# Editing a minibinder against a bacterial YdhG-like protein

A tryptophan, with its broad indole ring, sits on a strand of the target, a bacterial YdhG-like domain-containing protein. The surrounding surface mixes methionines and aromatic rings with polar and charged side chains.

Target sequence: MASDFDQAFAQLKNVFARRLGHLAVSEDTPSIYSVSCRTPSPFPQHKGHAMWFGSVKKGKAYVSFHLMPLYMNPPLMSAVPPGLKKRMQGKTCFNFKTAPEPELLEQLGQLVEAAKKDWTLKKFL

The starting design was a helical minibinder of 66 residues: RSAAEVEEVARAFRRVMKERGLSPDVIAAVEDILEEGREGSRSWRQRLLNFAAFFVDDPPLYELLQ

Folding the sequences together gives this model.
Amino acid sequence: MASDFDQAFAQLKNVFARRLGHLAVSEDTPSIYSVSCRTPSPFPQHKGHAMWFGSVKKGKAYVSFHLMPLYMNPPLMSAVPPGLKKRMQGKTCFNFKTAPEPELLEQLGQLVEAAKKDWTLKKFL
Amino acid sequence: RSAAEVEEVARAFRRVMKERGLSPDVIAAVEDILEEGREGSRSWRQRLLNFAAFFVDDPPLYELLQ
């Protein structure tokens, strides 16, 4: 039977995988799913590499969901619903020990779509 | 070779984090990405370089992450 971490990882991975659009999968293993832009970053320090959009990692203590646009966009961060806010570790990621409830998965999906729109407007995506 | 590369970057980040007084949340995120690198992630440099652009301005670190 799949562990709670395996179930959480799979469901959180699907939040990104079902909404890729113009995003590319940059890493896909049993323990990490990472997505990035296809367009070169406009930031000189990124040396023409595409920007990291988000990831899901099966860690030691929890499965973490990262969404880089949240770090860059205070209005988007402010729009995070209370149920997801309870799972945030500071401002860097959402942590899960068990498969998220369907409502939380839908809310993460809505955040991903809003983040994609934000980065499209900024020409990152 | 990948373990040595990760440790070189880890040392550079520890210097920068102490100099800039970065928050525990940022430090934890950096340490997670470094650990993924130790475990064989192929994207850890890209992710760390992307992340650093938002929290530090340190050209030597950027060059090391290329």

Each variant was built on the current lead, the best design up to that point, and compared with it. All structures and outcomes described here were computed rather than measured.

## Gln46Leu

The Gln46Leu edit was predicted to be inconsequential. It replaced an amide with a hydrophobic side chain in the binder's third helix, but neither version could be placed reliably on the target. The starting design remained the current lead.

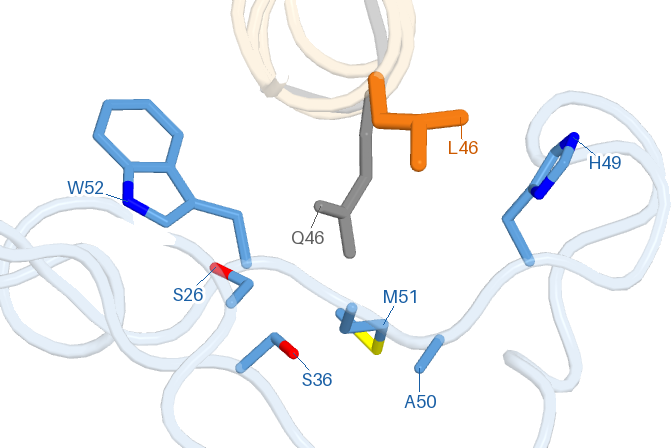
Gln46Leu is shown with the old side chain in gray, the new one in orange and target residues, including Ala50, Met51 and Trp52, in blue. These views use one predicted model apiece and draw its polar contacts as dashes; the text follows the consensus of the predictions, so the two can differ.

## Ile33Tyr and Leu49Met

With Ile33Tyr and Leu49Met, predicted binding deteriorated. The pair put an aromatic ring in the binder's second helix and a flexible thioether in its third. Without a dependable model of the complex, the loss could not be traced to either edit, and both were dropped.

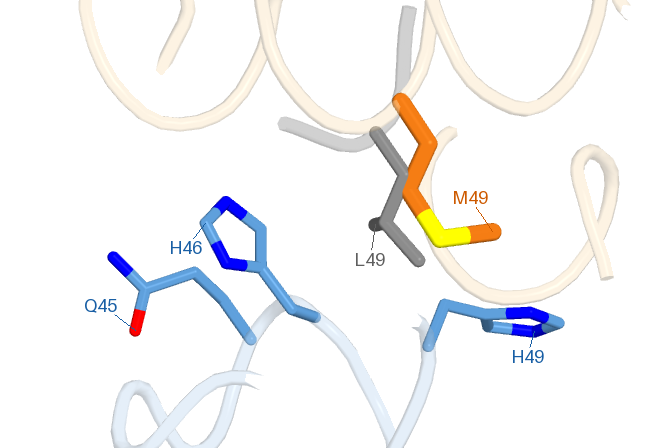
Leu49Met is shown with target Gln45, His46 and His49.

## Asn50Tyr

The binder carrying Asn50Tyr was predicted to underperform the current lead. A large phenol replaced a small amide in the third helix, but the binding geometry stayed uncertain and offered no explanation. The edit was discarded.

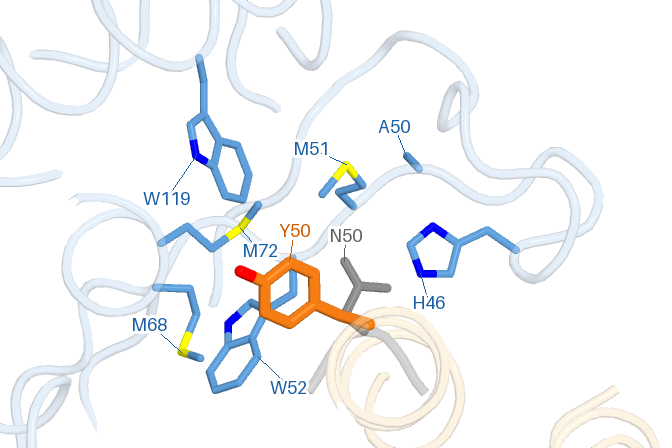
Asn50Tyr is shown with target His46, Met51, Trp52 and Met68.

## Arg47Lys and Asn50Ser

The variant combining Arg47Lys and Asn50Ser ranked far higher for predicted binding and became the current lead. The binder now had a well-defined position on the target. In its third helix, Lys47 and Ser50 both rested against target Trp52. Ser50 also formed a hydrogen bond to the backbone of that tryptophan and, through its own backbone, another to target His46.

A short hydroxyl side chain may have let the helix approach the strand closely, although this variant alone could not divide the credit between the edits.

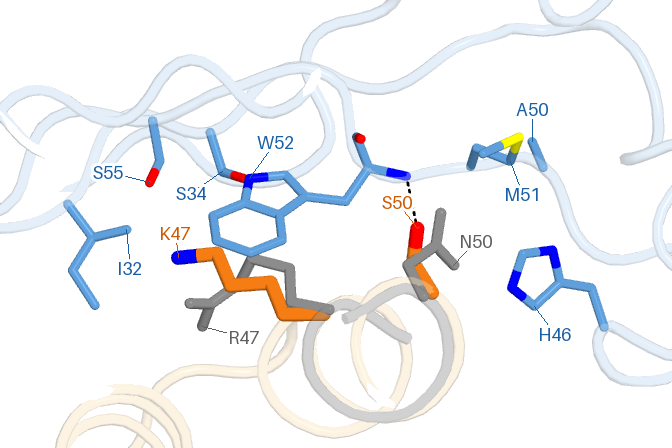
Arg47Lys and Asn50Ser are shown with target His46, Met51, Trp52 and Ser55.

## Glu39Gln

Glu39Gln had no appreciable effect on predicted binding and was not kept. Neutralizing this second-helix residue removed its salt bridge to target Lys57, but binder Glu36 formed one instead. The neighboring acid probably compensated.

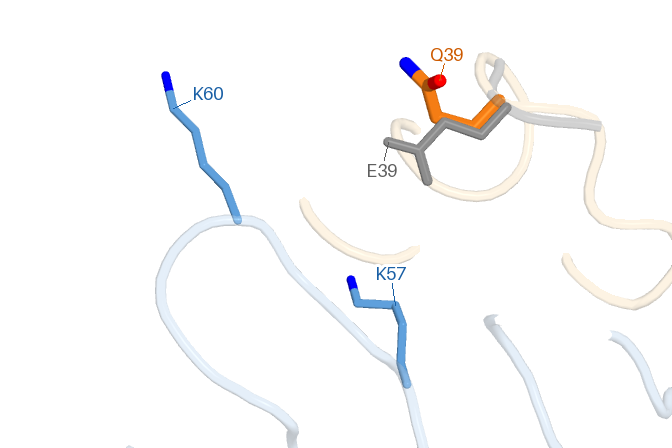
Glu39Gln is shown with target Lys57 and Lys60.

## Glu35Gln

The Glu35Gln variant was expected to bind about as well as the current lead. In the second helix, Glu35 only grazed target Lys57 and Lys60, and glutamine still brushed Lys57. So peripheral a charge apparently contributed little, and the lead was unchanged.

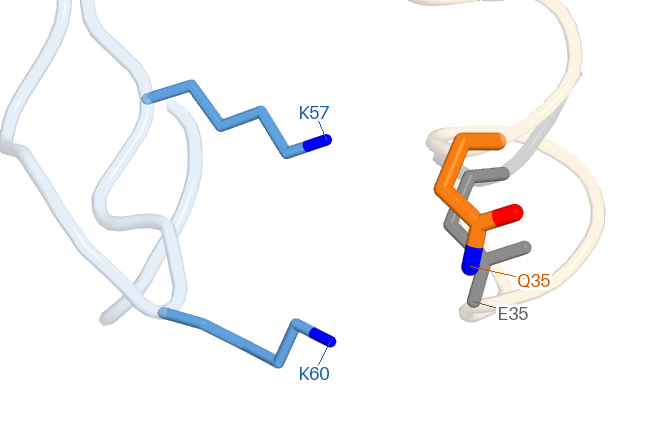
Glu35Gln is shown with target Lys57 and Lys60.

## Ala53Val

Ala53Val was predicted to be beneficial and was carried forward. Alanine in the third helix had touched only target His46, whereas valine also reached Phe43 and Gln45. Its two additional methyl groups plausibly filled space that alanine had left open.

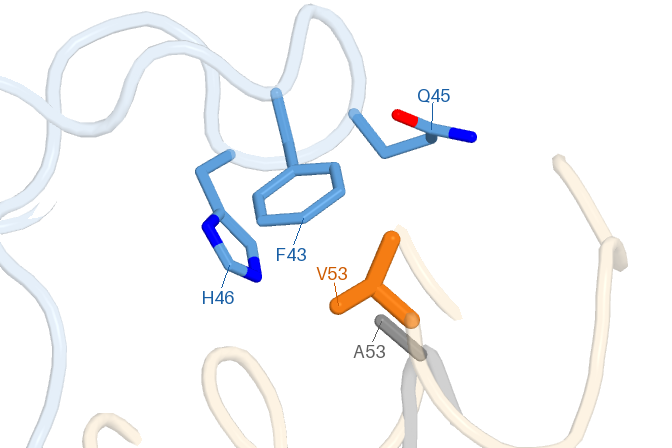
Ala53Val is shown with target Phe43, Gln45 and His46.

## Leu49Ile and Phe54Ile

With Leu49Ile and Phe54Ile, both in the third helix, modelled binding declined, and the pair was rejected. Binder Ile49 kept its contacts with target His46 but lost His49. Binder Phe54 had lain against target Phe43, Met51, Tyr71 and Met72, of which isoleucine reached only the last two. The ring probably covered this hydrophobic patch better, though neither edit was tested alone.

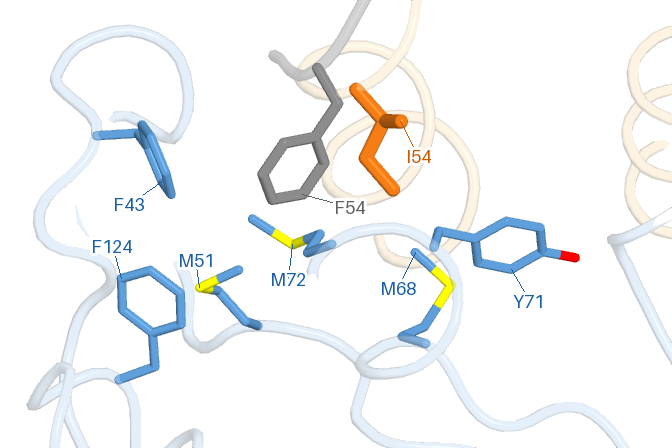
Phe54Ile is shown with target Phe43, Met51, Tyr71 and Met72.

## Ser43Thr

The binder carrying Ser43Thr matched the current lead in predicted binding and was not adopted. At the start of the third helix, threonine preserved the side-chain hydrogen bond to target Glu27 but lost the backbone one. New contacts, including its own with target Ser26 and a hydrogen bond from binder Lys47 to target Ser34, may have offset that loss.

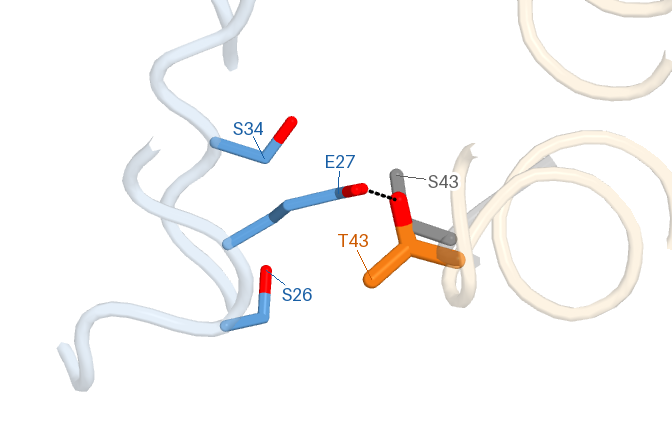
Ser43Thr is shown with target Ser26, Glu27 and Ser34.

## Leu49Asn

The Leu49Asn variant ranked higher for computed binding and became the current lead. This third-helix position gave up its packing against target His46 and His49 while retaining its backbone hydrogen bond to His46. Elsewhere, binder Lys47 and Gln66 gained hydrogen bonds to target Ser55 and His49, respectively, and binder Phe54 lost contact with target Met72. Since asparagine added no contact itself, the benefit may have been indirect.

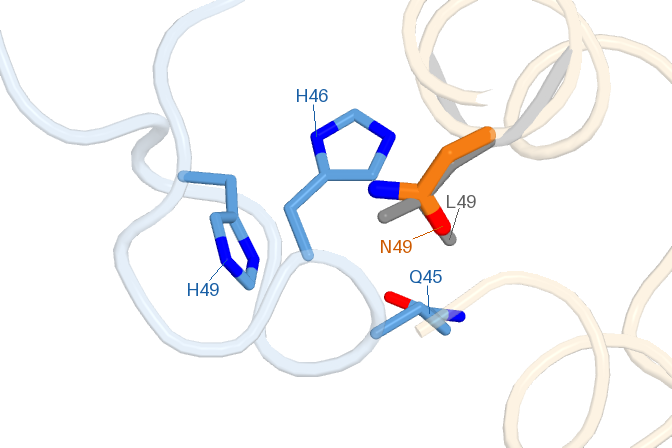
Leu49Asn is shown with target Gln45, His46 and His49.

## Ser50Phe

Ser50Phe weakened predicted binding, so serine stayed. The ring touched target Met51, Met68, Tyr71 and Trp119, but the position lost its hydrogen bonds to target His46 and Trp52, and binder Val26 and Phe54 both parted from target Tyr71. The added hydrophobic contact apparently could not repay the interactions it displaced.

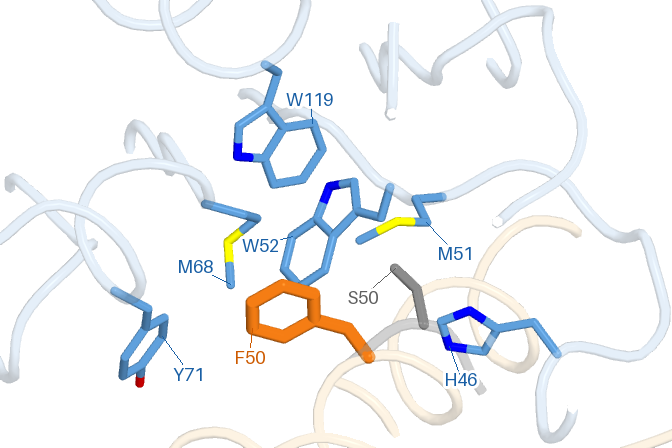
Ser50Phe is shown with target Met51, Trp52, Met68, Tyr71 and Trp119.

## Ala3Pro

The Ala3Pro variant was expected to bind much like the current lead and was set aside. Neither residue made lasting contact with the target. Proline often disrupts helices, but was probably tolerated here because it lay at the beginning of the first helix.

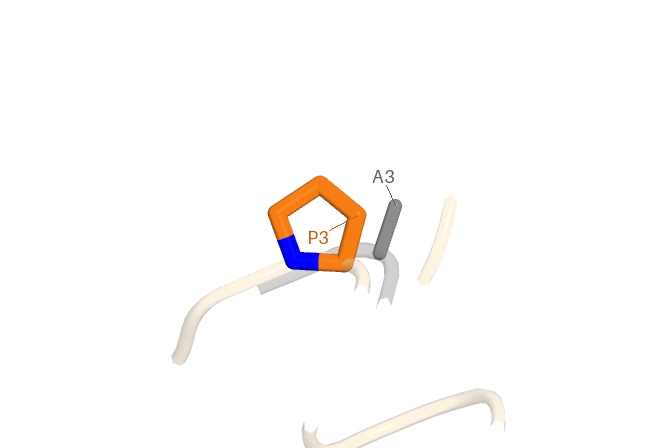
Ala3Pro is shown with no target residue near enough to draw.

## Lys47Met

Lys47Met was predicted to be detrimental and was dropped. Methionine still lay against target Trp52, but lacked the amino group that had formed a hydrogen bond to target Ser55. Binder Val26, Ile33 and Glu36 also lost packing contacts. Lysine seemed to suit this third-helix position by offering both a hydrocarbon stem and a polar tip.

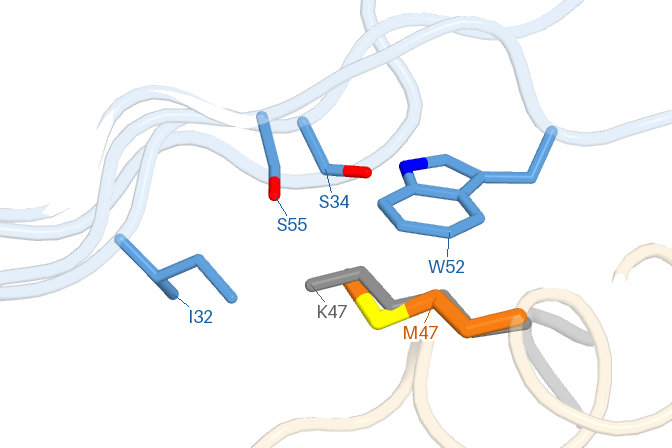
Lys47Met is shown with target Ile32, Ser34, Trp52 and Ser55.

## Glu36Gln

With Glu36Gln, predicted binding deteriorated sharply, and the edit was rejected. Glutamate in the second helix had rested against target Ile32 and Lys57, while glutamine kept only Lys57. Hydrogen bonds from the backbone of binder Ser43 to target Glu27 and from binder Gln66 to target His49 also disappeared, although binder Lys47 gained a salt bridge to Glu27. A negative charge near target Lys57 probably mattered, even without a salt bridge from this position in the current lead.

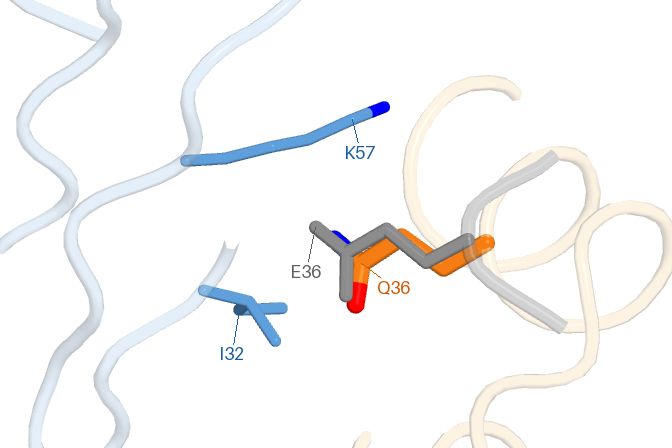
Glu36Gln is shown with target Ile32 and Lys57.

## Ser50Asn

The binder carrying Ser50Asn, a return to the starting residue, fell far below the current lead in predicted binding. Asparagine kept its contacts with target Trp52, but lost the packing against target Met51 and the backbone hydrogen bond to target His46.

Because binder Lys47 was still present, this variant isolated the value of serine, which was retained. Asparagine fared worse than the larger phenylalanine, suggesting that precise fit mattered beyond size alone.

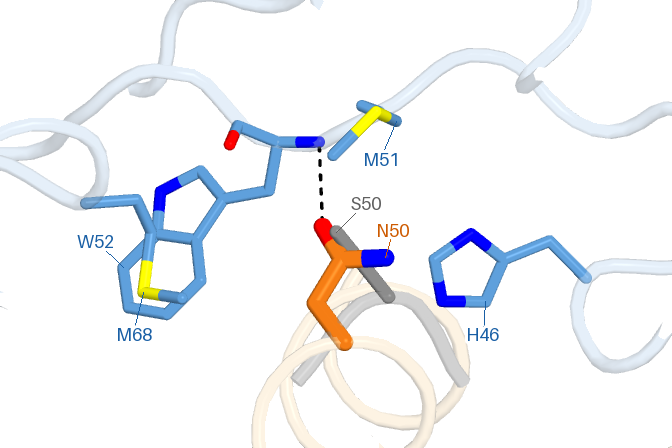
Ser50Asn is shown with target His46, Met51, Trp52 and Met68.

## Asp25Glu and Gln66Trp

The variant with Asp25Glu and Gln66Trp ranked lower for predicted binding, and neither edit was kept. In the second helix, Asp25 had sat against target Gly90, whereas the longer glutamate only skimmed that loop. At the binder's C-terminus, tryptophan lay against target His49 but gave up glutamine's hydrogen bond to it and the contact with target Lys47. Binder Ser50 also lost its bond to target His46. Either edit could have been responsible.

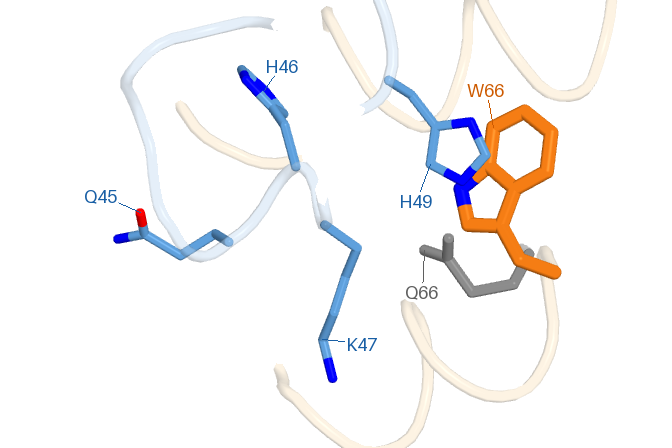
Gln66Trp is shown with target Gln45, His46, Lys47 and His49.

## Leu22Val and Pro59Ala

Together, Leu22Val and Pro59Ala improved predicted binding, and both entered the current lead. Binder position 22 lay in a loop and position 59 in the fourth helix, and neither held a contact with the target before or after. Binder Asp57, however, gained a hydrogen bond to target Gln45. A small adjustment of the fold may have been the cause, but the two contributions could not be separated.

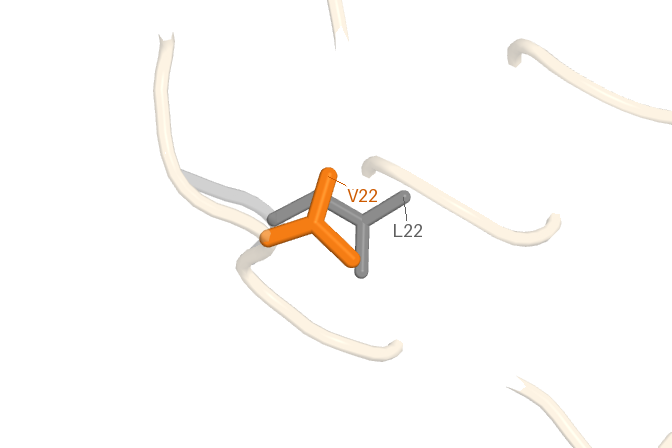
Leu22Val is shown with no target residue near enough to draw.

## Tyr62Leu

The Tyr62Leu variant was expected to bind far worse than the current lead and was discarded. Tyrosine in the fourth helix had pressed against target Gln45, which leucine scarcely reached. Binder Ser50 also lost packing against target Met51 and Trp52, and binder Phe54 against Met51. The aromatic ring may therefore have helped to seat the neighboring helix.

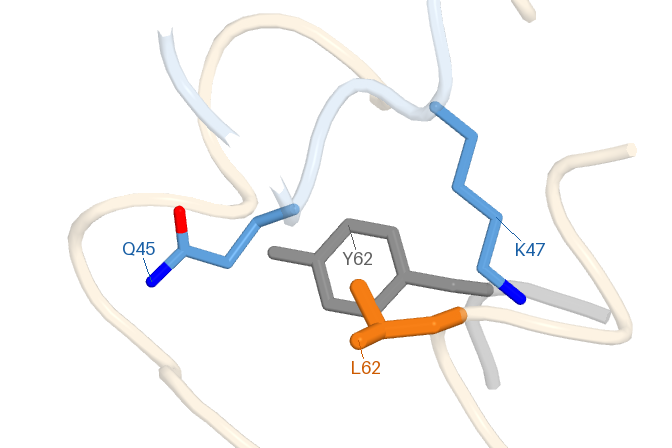
Tyr62Leu is shown with target Gln45 and Lys47.

## The final design

The best design carried Leu22Val, Arg47Lys, Leu49Asn, Asn50Ser, Ala53Val and Pro59Ala. It had a confidently modelled interface and ranked far above the start in predicted binding.

Final sequence: RSAAEVEEVARAFRRVMKERGVSPDVIAAVEDILEEGREGSRSWRQKLNSFAVFFVDDAPLYELLQ

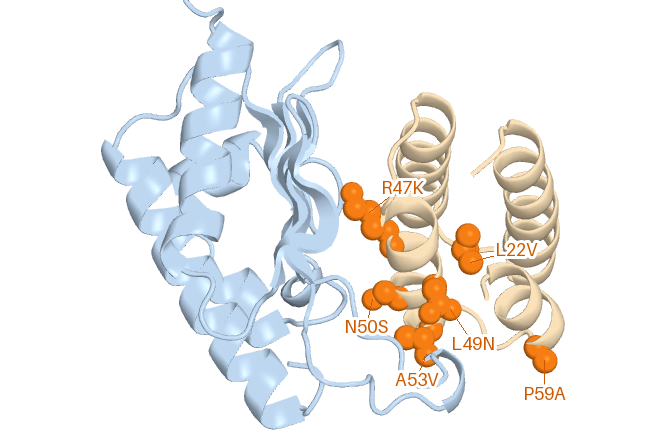
The final complex is shown with the target in pale blue, the binder in pale orange and the side chains that differ from the start as orange spheres.

## What the target wants from a binder

The predictions favored a third helix seated closely against target His46, Met51 and Trp52. On the binder, this meant serine at 50 for close hydrogen bonding, lysine at 47 beside the indole, valine at 53 for added packing and asparagine over leucine at 49. Binder Phe51 and Phe54 covered the hydrophobic patch around target Tyr71.

Around this core, the models favored an acid at binder position 36 near target Lys57, and tyrosine at 62 against target Gln45. Either serine or threonine at binder position 43 could supply a hydroxyl to target Glu27, while the charges at binder positions 35 and 39 were individually dispensable.

The predictions argued against an aromatic ring or asparagine at binder position 50, methionine at 47, a neutral amide at 36 and leucine at 62. Each of these also cost contacts elsewhere in the modelled interface.